User: The target is a GCN5 family acetyltransferase with this sequence: MPNIELRTAGSRDIVRCAELLGELFSQEHEFIPDPQAQKRGLELVVDHPETGRVFVCVIDGKVEGMVMLLFTVSTFLGRKVALLEDMIVDPSWRARGIGTLLLRHAVSFAESEGFGRITLLTDRDNSAAQEFYQRAGFLFSSMRVMRKPVEVL
The starting design is a 92-residue minibinder: SEEAEEDIILILMVLLNELENQGADKKKVQELRELIEKLEEAKKKGPESFKEVLKKVEASIEELAKNRGYPVSILRAMFREFMEDYFRSEEQ

In silico complex, binder last:
Amino acid sequence: MPNIELRTAGSRDIVRCAELLGELFSQEHEFIPDPQAQKRGLELVVDHPETGRVFVCVIDGKVEGMVMLLFTVSTFLGRKVALLEDMIVDPSWRARGIGTLLLRHAVSFAESEGFGRITLLTDRDNSAAQEFYQRAGFLFSSMRVMRKPVEVL
Amino acid sequence: SEEAEEDIILILMVLLNELENQGADKKKVQELRELIEKLEEAKKKGPESFKEVLKKVEASIEELAKNRGYPVSILRAMFREFMEDYFRSEEQ
Repeated sequence: MPNIELRTAGSRDIVRCAELLGELFSQEHEFIPDPQAQKRGLELVVDHPETGRVFVCVIDGKVEGMVMLLFTVSTFLGRKVALLEDMIVDPSWRARGIGTLLLRHAVSFAESEGFGRITLLTDRDNSAAQEFYQRAGFLFSSMRVMRKPVEVL
Repeated sequence: SEEAEEDIILILMVLLNELENQGADKKKVQELRELIEKLEEAKKKGPESFKEVLKKVEASIEELAKNRGYPVSILRAMFREFMEDYFRSEEQ
């Protein structure tokens, strides 16, 4: 029986989490991973627990899945709210319930900490992901996402 | 469903490991481990066998997990939710 752990990621997990991000990104032919950017992004969250939380699924001592919550505020709700990002399961462990464990852990954490909402973005043509999140109680929003690139000097 | 049963077994494996890490009674942890192994076997025999063993597992979890903090407290809530979903779906 394997040892399986669900926990908050610490600094020791950053390199492996960056590998997971890089492996997923490298499978998309139109995207070139930048490992140092992935590490910097993870450090901004893992080393600053007020900004967010990374949860990991560890199987026999190796991180095999992750999910990230980024914290912000809803002045309408008067509560903390979160963005769910980077839900990733190593291909060798997909379709074995790890994604469900990570998602439910993140939702339960947010509930226990008094968060008012979790928001995520998923591709409009990814019906499998949409169904996965809907089973967990996510609802489509009527709002549209708009982005403006900002120049890094 | 078989997916729901797999999810229940997975969360139980996580709970077992965390209870052991937090120093729960070693004898009771070992008894729970054996019950989970029987649950794996019962899964192969069908839903009624699975449900019978699962009730014994639930009793053990509730005893060992009560009054414990994070991450056990969250894992316990997840287990209860998976149980509720499982029994609801099996009534259909």
Where do they meet?

Model: The site spans the target's N-terminal loop and strand, M1 to L6, the loop residues R96 and G97, and the helix from T100 to E113. The binder faces it mainly with helices 1 and 4. All structures and binding effects here are computed predictions, not measurements.

User: Each trial is compared with the baseline, the best design so far. Is M13K an upgrade?

Model: No, it is a large predicted downgrade. The binder's M13, on helix 1, rests against the target's M1 and P2. With lysine, no reliable complex emerges, probably because a charge suits this nonpolar patch poorly.

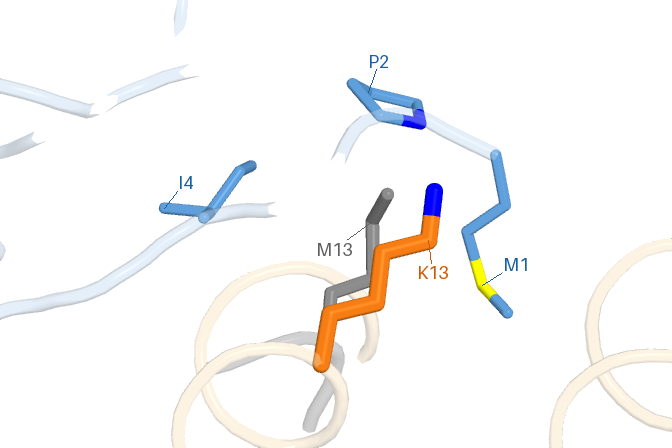
M13K beside the target's M1, P2 and I4, with the old side chain gray, the new one orange and target residues blue. Here and below, any dashes link polar atoms that lie close in one sampled model; the text follows the consensus of the predictions, so the two can differ.

User: Does P71N weaken the interaction?

Model: No, the modelled interaction tightens, and P71N enters the baseline. P71, on helix 4, only grazes the target's L6, and asparagine makes no lasting contact. Elsewhere, the binder's Y70 lets go of the target's T8 and H105, its I36 meets the target's M1, and its E81 nears the target's E111. Removing proline may let the helix settle differently, but these contacts do not clearly explain the gain.

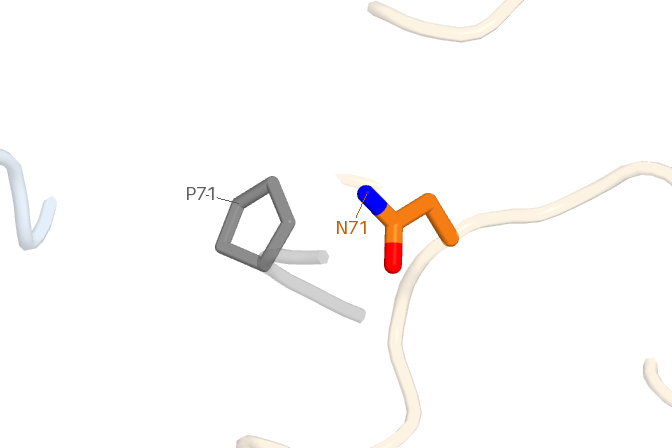
P71N, with the old binder laid onto the new pose.

User: Is I74A likely to hurt?

Model: Yes, it is predicted to hurt. I74, on helix 4, lightly touches the target's H105, S108 and S112, and alanine loses that touch. A salt bridge appears between the binder's E81 and the target's R104, but apparently cannot make up for the missing bulk.

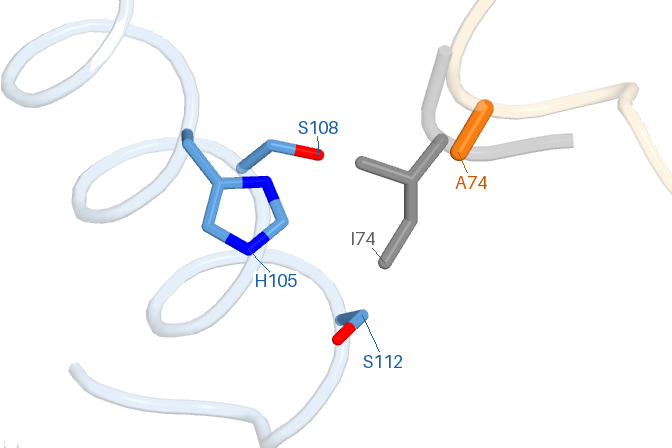
I74A with the target's H105, S108 and S112.

User: Does the M78R variant bind less well?

Model: Yes, far less well in the prediction. M78, on helix 4, lies against the target's R104 and H105, and arginine leaves no convincing pose. A bulky positive group is probably unwelcome beside R104.

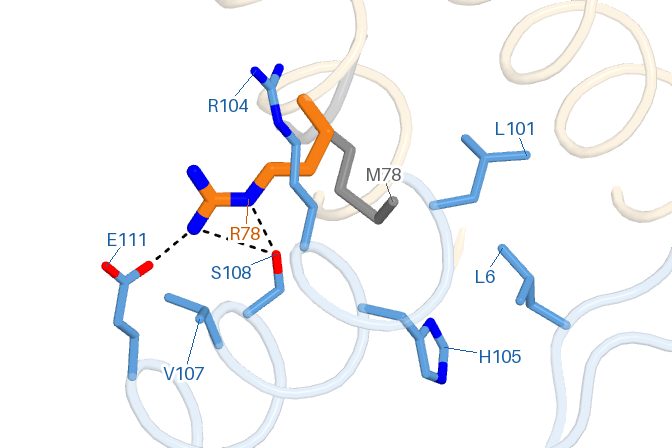
M78R amid target residues including L101, R104 and H105.

User: Does I11G strengthen or weaken binding?

Model: It is predicted to weaken it sharply. I11, on helix 1, makes a hydrophobic contact with the target's L101, and the glycine variant has no dependable pose. Glycine removes the side chain and may also loosen the helix.

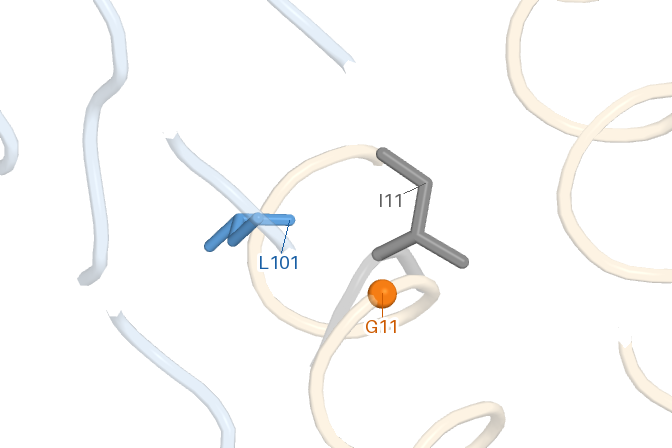
I11G near the target's L101, with the variant laid onto the earlier pose.

User: Are M13K, L15N and E31K together an upgrade?

Model: No, they are a steep predicted downgrade, with no credible complex. M13 now sits against the target's M1, P2 and I4, while L15 on helix 1 and E31 on helix 2 have no regular target contact. M13K was similarly damaging alone, so it may suffice to explain this.

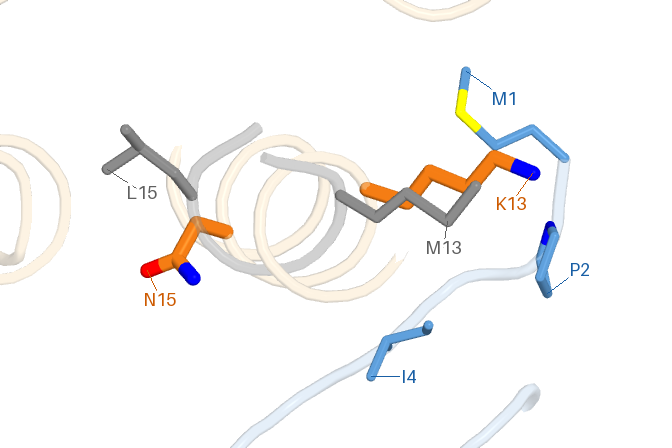
M13K and L15N with the target's M1, P2 and I4, the variant laid onto the earlier pose.

User: Does M78I weaken the interaction?

Model: Yes, the computed interaction weakens greatly. Methionine's packing on the target's R104 and H105 gives way to an uncertain pose. Isoleucine is also hydrophobic, but shorter and branched near the backbone, so reach and shape seem to matter.

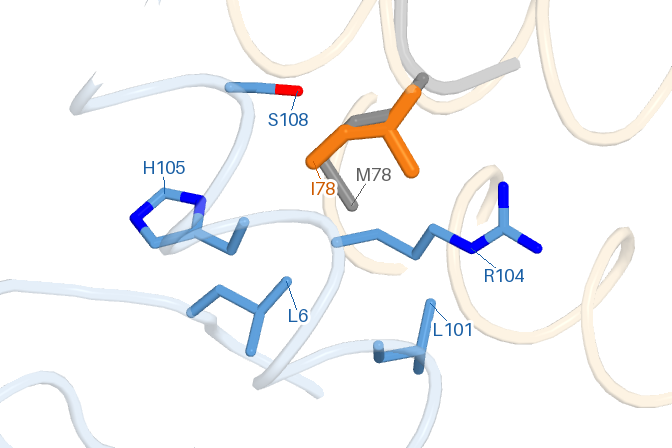
M78I amid target residues including L101, R104 and H105.

User: Is E81Q likely to hurt?

Model: Yes, it is expected to hurt badly. E81, on helix 4, sits near the target's E111, so removing its charge might relieve repulsion, yet no reliable pose remains. The baseline contacts do not explain this. E81 pairs with the target's R104 in the starting design, so that attraction may still count.

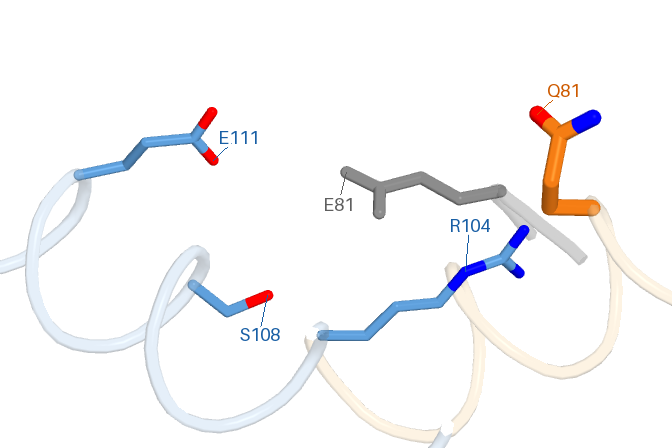
E81Q with the target's R104, S108 and E111.

User: Does the L16T variant bind less well?

Model: No, predicted binding is about the same, and the baseline keeps leucine. L16, on helix 1, just brushes the target's M1, and threonine makes no stable contact. The binder's N17 gains a hydrogen bond to the backbone of the target's I4, while M13 loses its packing on I4, perhaps an even trade.

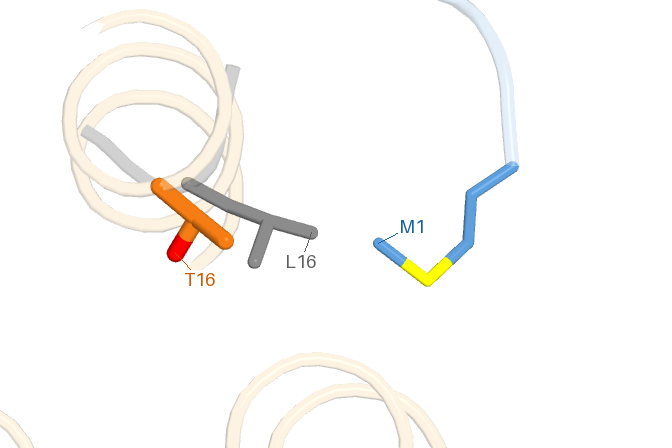
L16T beside the target's M1.

User: Does Y70R strengthen or weaken binding?

Model: It is predicted to strengthen it, and Y70R joins the baseline. Y70, on helix 4, has had no consistent target contact since P71N. Arginine forms a salt bridge with the target's E113, plausibly turning an idle position into a useful one.

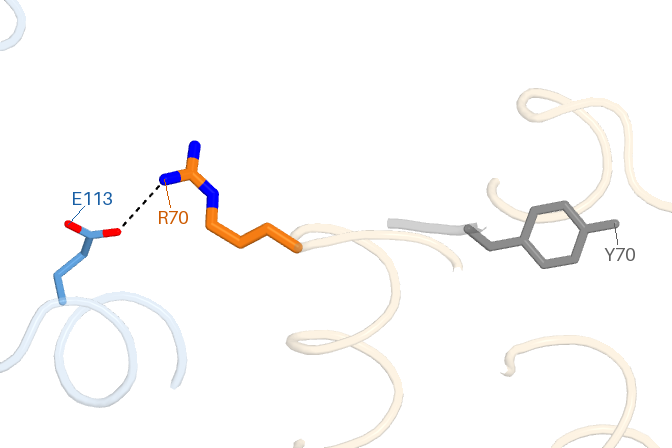
Y70R with the target's E113, the old binder laid onto the new pose.

User: Is V14L an upgrade?

Model: No, it is a major predicted downgrade. V14, on helix 1, nestles among the target's I4, L6 and L101. Leucine is only one carbon larger but yields no trustworthy pose, suggesting a tight fit.

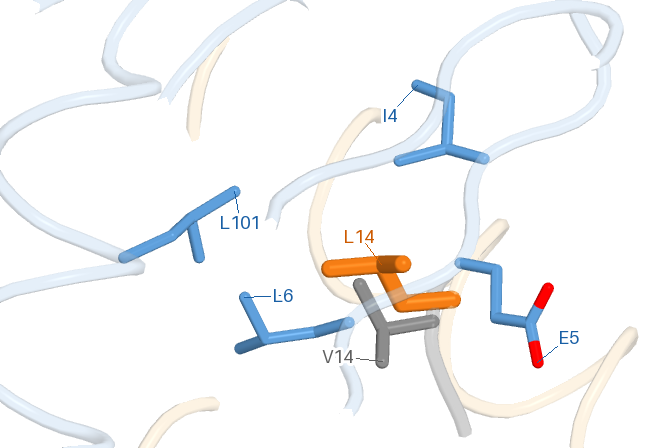
V14L with the target's I4, E5, L6 and L101.

User: Does M78D weaken the interaction?

Model: Yes, it weakens the modelled interaction severely. Aspartate hydrogen-bonds to the target's H105 and S108, and the binder's E81 no longer sits near the target's E111. Those apparent benefits seem not to replace methionine's packing on R104 and H105. As with arginine and isoleucine, a long, flexible, nonpolar chain is lost.

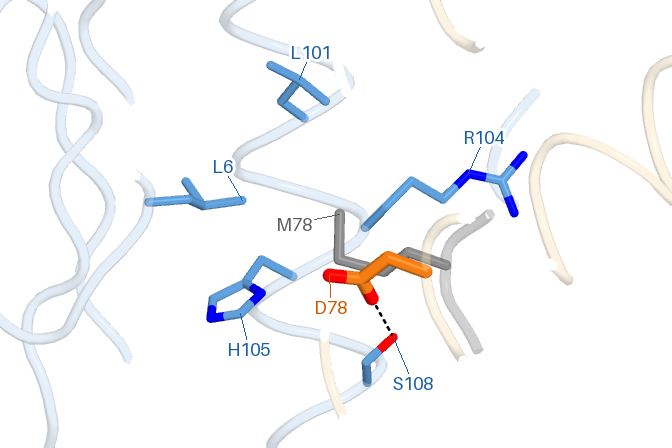
M78D amid target residues including R104, H105 and S108.

User: Are E3Q, V14F and L16I together likely to hurt?

Model: Yes, they are predicted to hurt greatly, leaving no settled pose. All lie on helix 1. In the baseline, E3 makes no sustained contact, L16 skims the target's M1, and V14 fits against its I4, L6 and L101. Crowding by phenylalanine would agree with V14L, though this trial cannot separate the replacements.

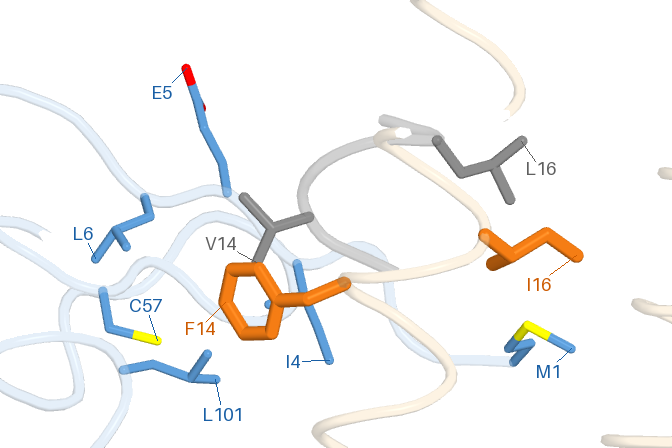
V14F and L16I amid target residues including M1, I4, L6 and L101.

User: Does the variant with E6N, V57A and R76M bind less well?

Model: No, it is predicted to bind better, and all three enter the baseline. On helix 1, E6 has no firm contact, whereas asparagine hydrogen-bonds to the backbone of the target's R96. Positions 57, on helix 3, and 76, on helix 4, make no persistent target contact before or after. The binder's I74 also settles against the target's S112. The new bond may contribute, but no single replacement can take the credit.

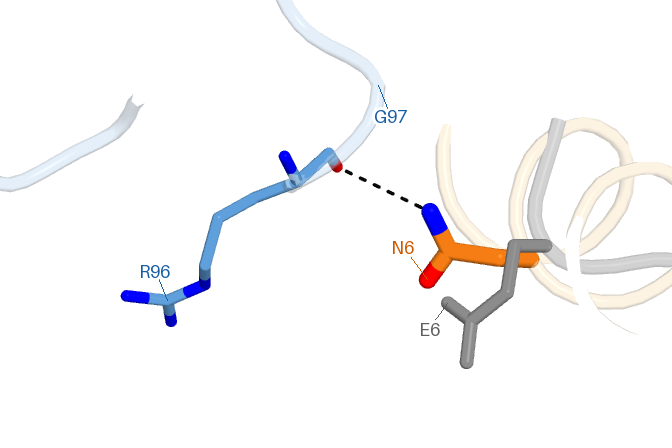
E6N with the target's R96 and G97.

User: Do N6D, R33E and M78F together strengthen or weaken binding?

Model: They are predicted to weaken it heavily, with no believable complex. Aspartate cannot donate N6's hydrogen bond to the target's R96 backbone. R33E reverses a charge on helix 2, where arginine leans on the target's M1. M78F puts a rigid ring where methionine fits against the target's L101, R104 and H105. Any of these could be responsible.

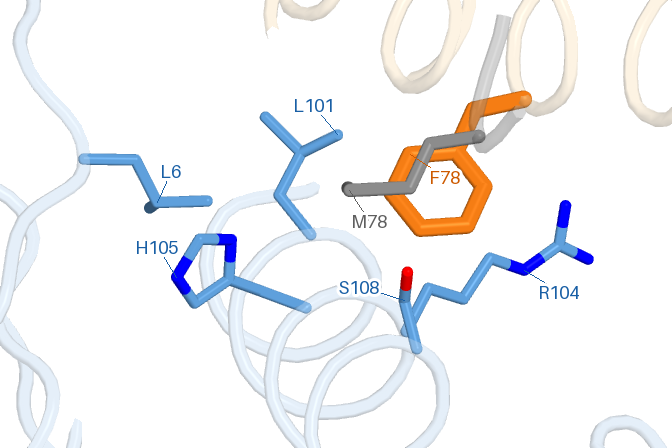
M78F amid target residues including L101, R104 and H105.

User: Which design is best overall?

Model: The one carrying E6N, V57A, Y70R, P71N and R76M, which is predicted to bind far better than the start, with a confidently modelled interface: SEEAENDIILILMVLLNELENQGADKKKVQELRELIEKLEEAKKKGPESFKEVLKKAEASIEELAKNRGRNVSILMAMFREFMEDYFRSEEQ

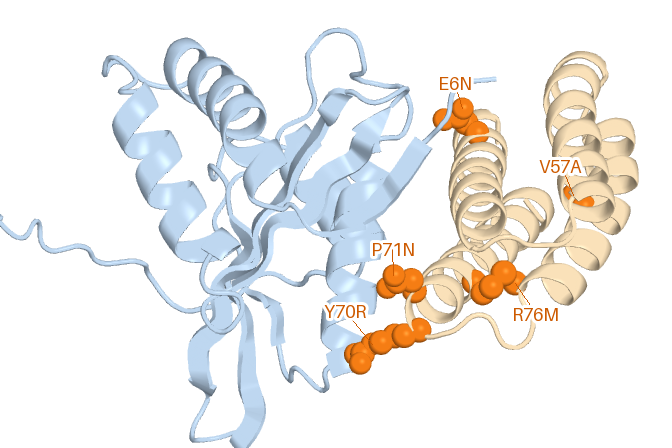
The final complex, with the target pale blue, the binder pale orange and side chains that differ from the start as orange spheres.

User: What does this target want from a binder?

Model: The predictions favor a closely fitted nonpolar center. The binder's L10 and I11 cover the target's L101, M13 meets M1 and I4, and a compact V14 fits against I4 and L6. On helix 4, position 78 favors flexible methionine against the target's L101, R104 and H105, and position 74 favors isoleucine over alanine. F82, never varied, rests on the target's T100 and R104.

Around that center, the predictions favor arginine at binder position 70 for the target's E113, asparagine over proline at 71, and glutamate over glutamine at 81. The best design also pairs its D85 with the target's R104 and its N6 with the R96 backbone, though neither is tested alone. They disfavor lysine at 13, glycine at 11, larger side chains at 14, and charged or branched replacements at 78, even one that adds hydrogen bonds.